Tuning a helical minibinder against a Tenacibaculum histidine kinase

A surface that mixes oily and charged side chains poses a double problem for a binder. It must cover the nonpolar patches closely while giving each polar group it buries a partner to replace the water lost. The site on this Tenacibaculum histidine kinase was such a surface, with leucine, isoleucine and aromatic residues lying beside histidines, lysines and glutamates. All structures and binding effects described here were computed, not measured, and may be mistaken.

Target sequence: MIQPNLTYIQKLANGDKDFEQQLLAVIQKEFPTEKTLYFNLLKEKKYNELAELIHKIKHKFTILGLEKETILASNFEKDIKEQNFNLQEKFETILNTISDFLTTI

Starting binder, 84 residues: MSKKKRKKQRNLRKFILGLYLFFQKMMEEYRKGKISFKELEKVFEFIIKILDEFKGFPGVADFAELVIDLIEDDFEYAKEKEEQ

In silico complex, binder last:
Amino acid sequence: MIQPNLTYIQKLANGDKDFEQQLLAVIQKEFPTEKTLYFNLLKEKKYNELAELIHKIKHKFTILGLEKETILASNFEKDIKEQNFNLQEKFETILNTISDFLTTI
Amino acid sequence: MSKKKRKKQRNLRKFILGLYLFFQKMMEEYRKGKISFKELEKVFEFIIKILDEFKGFPGVADFAELVIDLIEDDFEYAKEKEEQ
């Protein structure tokens, strides 16, 4: 079950609520643009650029406590350079789950 | 914890976040061909040296370690691309 959460952010902030909001603001600002760009690069078949973007998006998986999904993203990043799309559906499910999570917080 | 100590920790967290965001910008400039890999490497080594100092600071060490891990991962990505 894909469960984005704030546990890691809260640990990093050590009680500093302003810092928690700073980290969240960076993610909330950047993630929607990155998700849109992901689908655009996929449609345009720009796979080297897409792999670079997946690498950047993976940082947000890590920060949102998605350890297994970070590993999946790393594997998809390598696969996409070889035009192997076996992990595409799972990766996009993670993207949608993060989008939904960000609207609830 | 004292008011002065809490303020120092907040300032350090903001600084570490700033270093991360700066490196992300340098990675973008590298990907666009606006800076060389050698220039990116110098920035990477500079930032790592600074972040290593913060691993000894209570309240910020975990964030410094995260940022180290993230920029090392990005730098290794760039290095592998250069070796191809």

The binder met the target with its first and third helices. From the first, R13 and R31 formed salt bridges with target D16 and E52. From the third, F63 and L66 lay against the nonpolar patch around target L12, while L70, D73, D74 and Y77 faced the region of target H55 and H59. Each variant was compared with the parent, meaning the best design up to that point.

The model predicted that F63Y weakened the interface. Binder F63, in the third helix, had nestled against target L12, F19 and L23, whereas tyrosine kept only F19. A hydroxyl is costly to bury without a partner, and it probably suited this oily patch poorly.

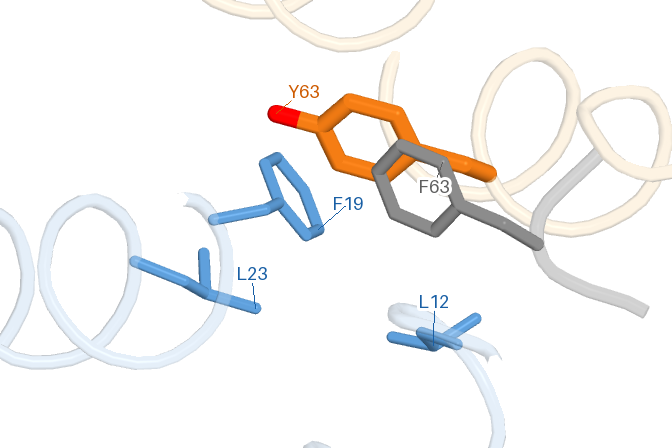
F63Y beside target L12, F19 and L23, with the old side chain gray, the new one orange and target residues blue, as in all the close-ups. In every panel, a dashed line is a polar contact in that particular model; some don't hold up in repeat predictions, and the text doesn't count them.

As a variant of the parent, L70F was predicted to be a much stronger binder. Leucine at this third-helix position had reached only target H59. Phenylalanine kept that contact and extended to target T62 and I63, suggesting that its broad ring filled space the leucine had left open. L70F became the parent.

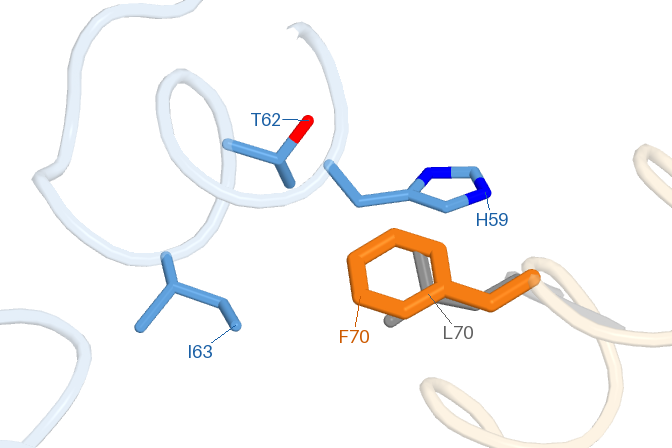
L70F with target H59, T62 and I63.

What F70V produced was weaker predicted binding. Valine still touched target H59 but fell short of T62 and I63, and the salt bridge from binder D73 to target K58 also disappeared. Being nonpolar was evidently not enough without the reach.

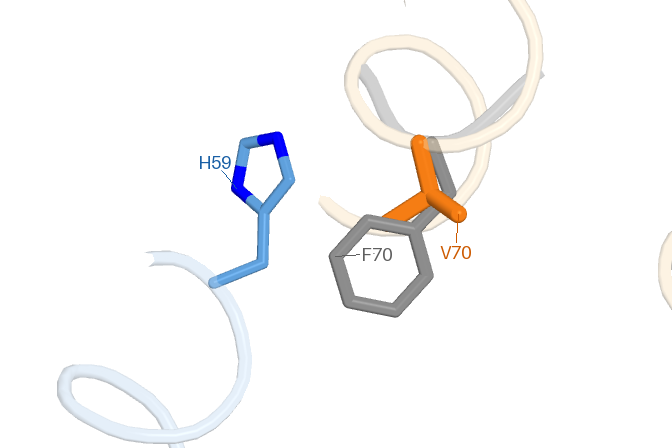
F70V near target H59, with the old binder laid onto the new pose.

For L66I+D74Y, the computed verdict was strongly unfavorable. Both mutations lay in the third helix. Isoleucine at 66 kept target Y8 but lost L12. Binder D74 had hydrogen-bonded to target H55 and H59, and tyrosine merely leaned against K56 and H59. Either the altered shape or the lost hydrogen bonds could have been responsible.

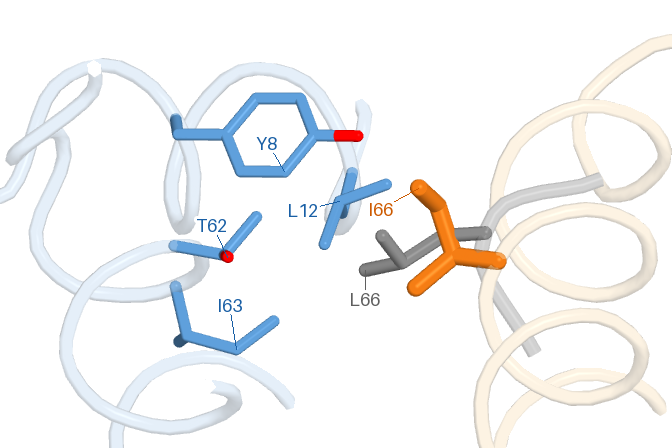
L66I with target Y8, L12, T62 and I63.

With G59K included, the binder was expected to underperform the parent. Binder G59, in a loop, had grazed target L12 and N14, and lysine only brushed N14. Binder L17 and F63 both lost touch with target L23. Glycine allows backbone shapes that other residues resist, so the mutation may have disturbed the loop and its neighbors.

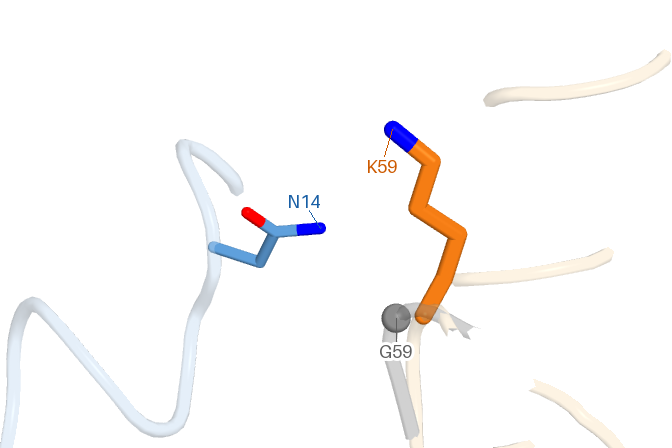
G59K beside target N14.

Predicted affinity following F63Q+D73Y turned out far lower. Glutamine at 63 stayed against target L12 and F19 and hydrogen-bonded to the L12 backbone, but lost L23. Tyrosine at 73, further along the same helix, lay against target H55 and H59 without the aspartate's hydrogen bond to H55 or salt bridge to K58. The whole pose shifted, and a new hydrogen bond from binder Y20 to target E30 apparently did not make up for the losses. Neither mutation could be blamed alone.

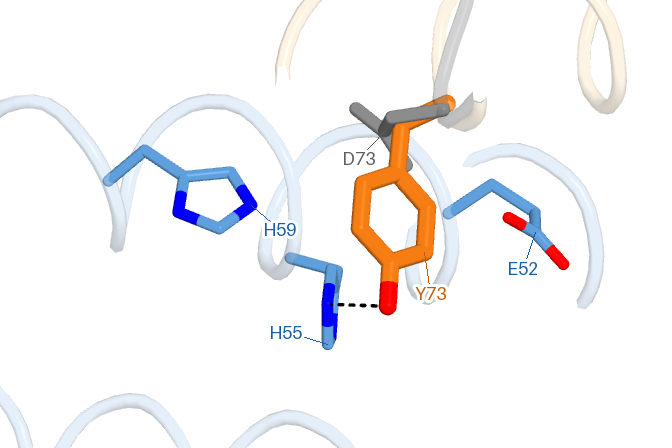
D73Y with target E52, H55 and H59, with the old binder laid onto the new pose.

According to the model, D74E greatly weakened the interface. Glutamate carries the same charge as aspartate and is just one methylene longer, yet it lost the hydrogen bonds to target H55 and H59 and only skimmed K56. Binder F70 also lost target T62, and binder D73 its salt bridge to K58. The histidines seemed to need a carboxylate at just the right distance from the helix.

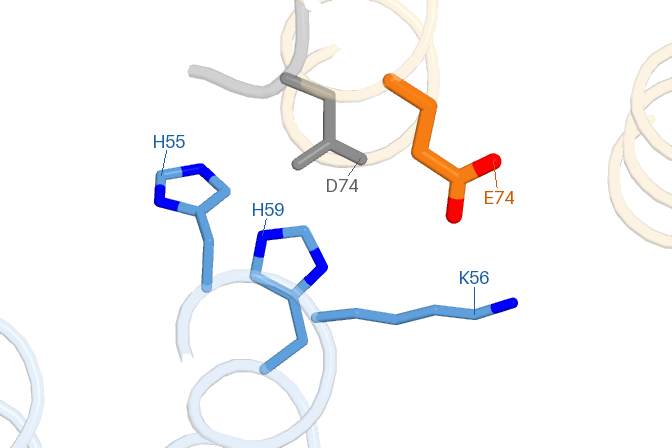
D74E with target H55, K56 and H59.

M27L was predicted to be about as effective a binder as the parent. Neither methionine nor leucine at this first-helix position made lasting contact with the target, so the exchange of similar nonpolar side chains had little to act on. It was not kept.

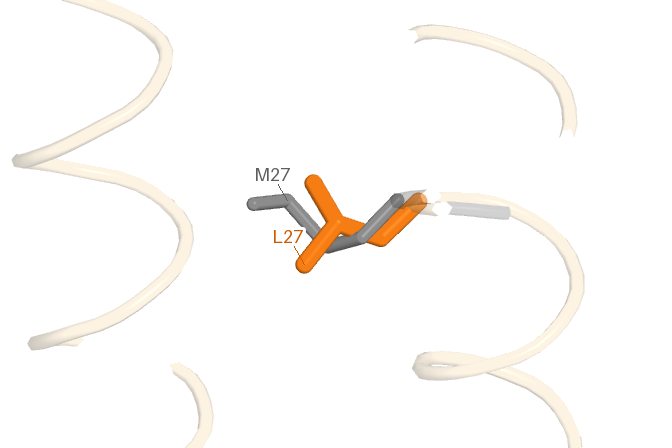
M27L, with no target residue close enough to be drawn.

Y20W+K81Q produced tighter predicted binding. In the parent, Y20 of the first helix made only glancing contact with target H59. The larger tryptophan settled against target I63, which binder F70 also touched. In the third helix, glutamine at 81 gave up the salt bridge to target E52 and only grazed the target's own K81, while binder L17 and F63 lost target L23. Better coverage of I63 was a plausible source of the gain, but neither mutation was tested alone. Both were carried into the new parent.

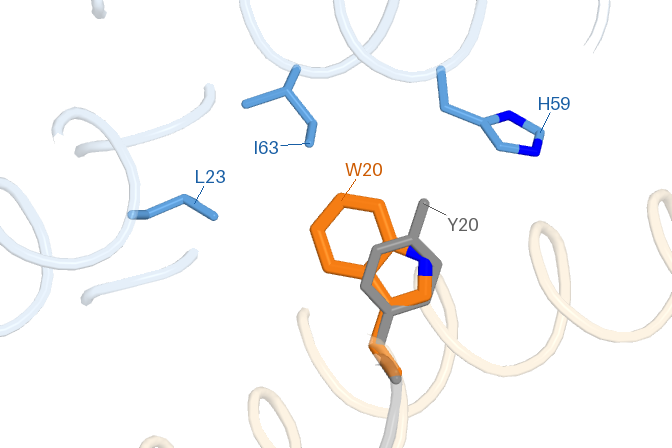
Y20W with target L23, H59 and I63.

On Y77F+E82Y, the predicted verdict was neutral. Binder Y77, late in the third helix, had rested against target E52, H55, E77 and K81, with hydrogen bonds to the E52 backbone and to K81. Phenylalanine lost those bonds but kept the ring contacts and added target A51. Binder position 82 did not engage the target with either side chain. The parent stayed.

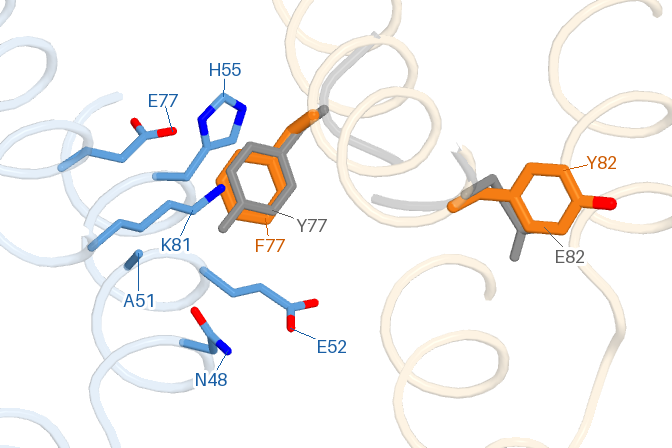
Y77F+E82Y, with target N48, A51, E52, H55, E77 and K81.

With Y77F alone, the binder was expected to track the parent closely. The ring made the same contacts as in the preceding variant, and binder R31 gained a salt bridge to target E49. The tyrosine hydroxyl thus appeared dispensable, perhaps because its hydrogen bonds only repaid the cost of taking it out of water. This variant was also set aside.

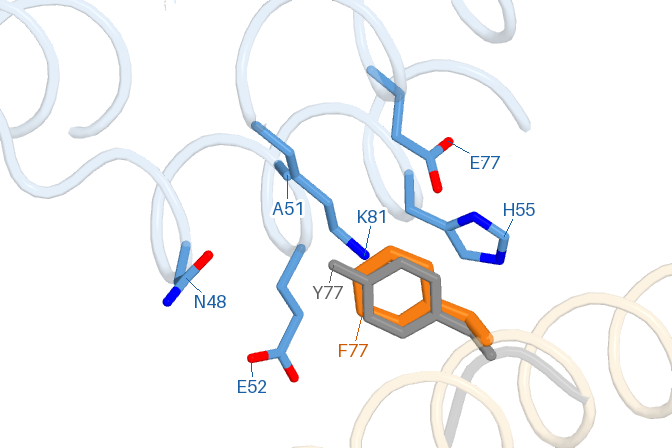
Y77F with target N48, A51, E52, H55, E77 and K81.

Computed affinity following E76A+Y77F was essentially unchanged. Binder position 76 had no stable contact with the target as glutamate or alanine. F77 again lay against target E52, H55, E77 and K81, this time without A51, which supported the idea that the ring did the useful work. Neither mutation was retained.

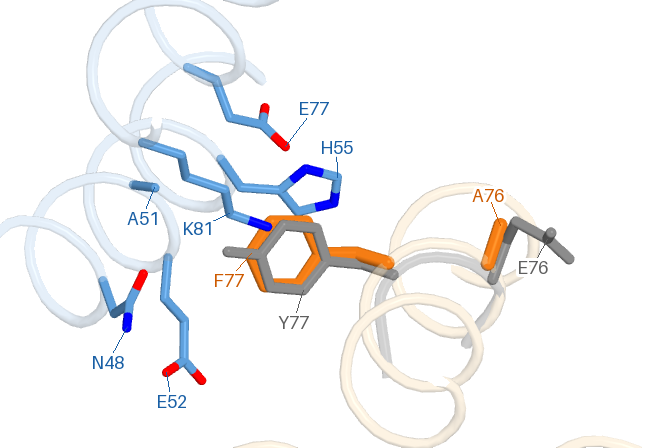
E76A+Y77F, with target N48, A51, E52, H55, E77 and K81.

The model indicated that F70L weakened the interface. Restoring the original leucine removed the contacts with target T62 and I63 and left only H59, and binder R13 lost its hydrogen bond to the backbone of target A13. Even with W20 now covering I63, the ring at 70 seemed to be needed.

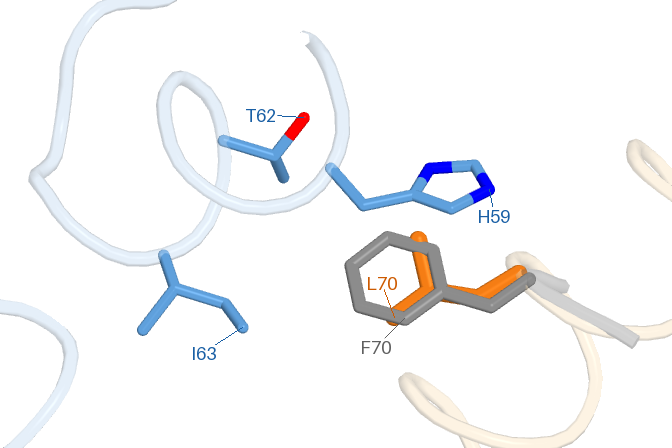
F70L with target H59, T62 and I63.

As a variant of the parent, F70D+Y77H was predicted to be a far weaker binder. Aspartate at 70 left the phenylalanine's site and formed a salt bridge with target K60, but sat near target E30 and E34, whose like charges would repel it. Histidine at 77 held none of the tyrosine's contacts. The pose moved, and the salt bridges of binder R13 and R31 to target D16 and E52 broke. Replacing both rings together may have left too little to hold the third helix in place.

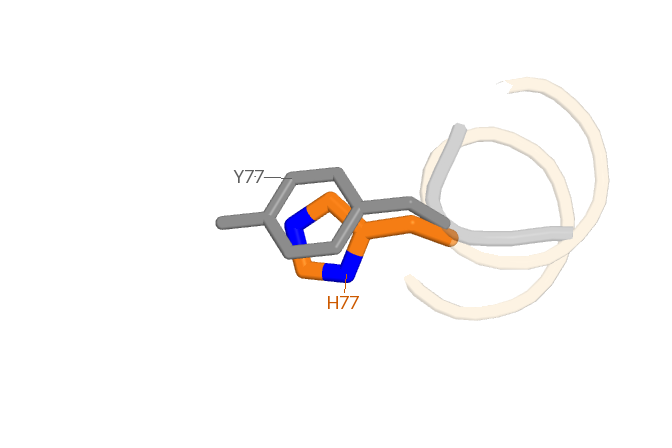
Y77H, with the old binder laid onto the new pose and no target residue close enough to be drawn.

What F63I+D74N produced was much weaker modelled binding. Isoleucine at 63 touched target L12 and F19, as phenylalanine did in this parent. Asparagine at 74 kept the hydrogen bond to target H55 but lost the one to H59, which binder D73 picked up. Since asparagine is nearly the size of aspartate, the result hinted that charge mattered as well as length, although a poorer fit of isoleucine could also have contributed.

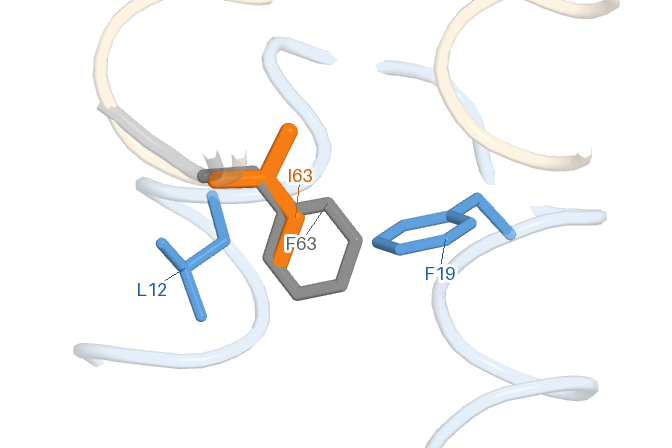
F63I with target L12 and F19.

For F63I+F70Q, the predicted verdict was very unfavorable. Isoleucine again kept target L12 and F19. Glutamine at 70 hydrogen-bonded to target H59 but abandoned T62 and I63, and binder Y77 lost target E77 and K81. This fitted the other replacements of F70, none of which covered the same surface, but the share due to F63I remained unknown.

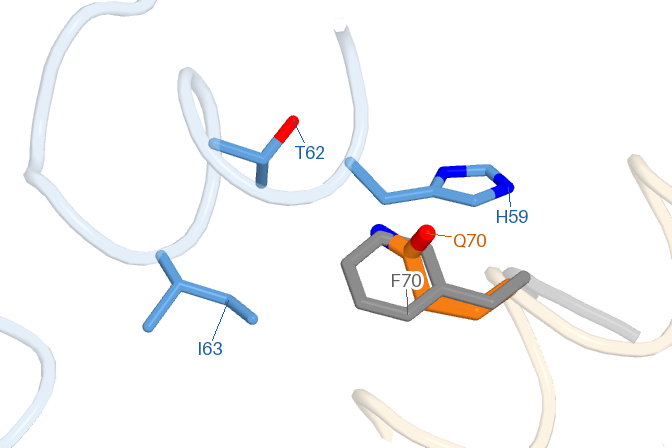
F70Q with target H59, T62 and I63.

With D74K, the binder was expected to fall far behind the parent. The model could not place the variant reliably, so no new contacts could be read. Lysine is long and positive and cannot accept hydrogen bonds as aspartate does, which would plausibly suit it poorly to target H55 and H59 and the nearby K56.

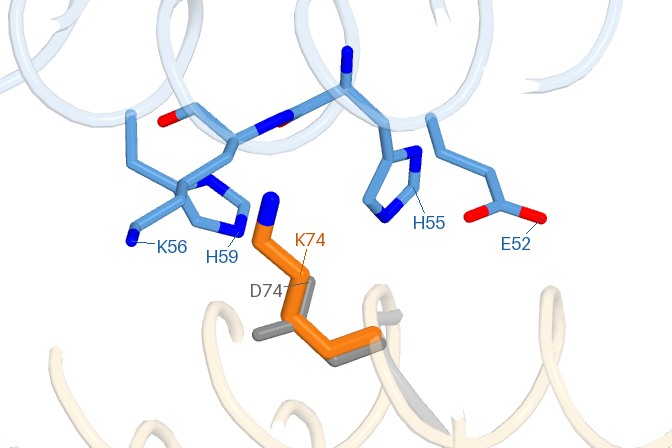
D74K with target E52, H55, K56 and H59, with the variant laid onto the earlier design's pose.

The best design overall was Y20W+L70F+K81Q. It was predicted to bind far better than the starting design, and its interface was modelled with confidence.

Final binder: MSKKKRKKQRNLRKFILGLWLFFQKMMEEYRKGKISFKELEKVFEFIIKILDEFKGFPGVADFAELVIDFIEDDFEYAKEQEEQ

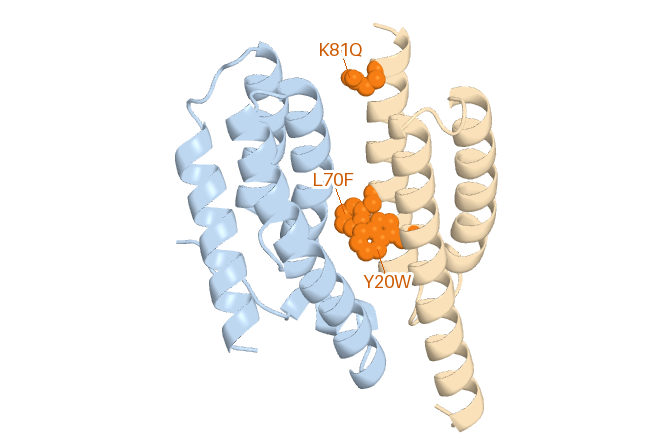
The whole final complex, with the target pale blue, the binder pale orange and the side chains that differ from the start as orange spheres.

For this target, the predictions favored a large aromatic ring at binder position 70, spanning target H59, T62 and I63, and an aspartate at 74, hydrogen-bonded to target H55 and H59. They favored phenylalanine over tyrosine at 63, against target L12 and F19, and accepted either ring at 77. Tryptophan at 20 was favored in combination with glutamine at 81. Binder L66, against target Y8 and L12, and D73, paired with target H55 and K58, looked worth keeping, though each was changed only alongside another mutation. The salt bridges from binder R13 and R31 were part of the final interface but were never tested directly.

The predictions argued against smaller or polar side chains at binder position 70, longer, neutral or positive ones at 74, a hydroxyl on the ring at 63, and lysine in place of the loop glycine at 59. The changes tried at 27, 76 and 82, which made no lasting contact with the target, offered no predicted gain.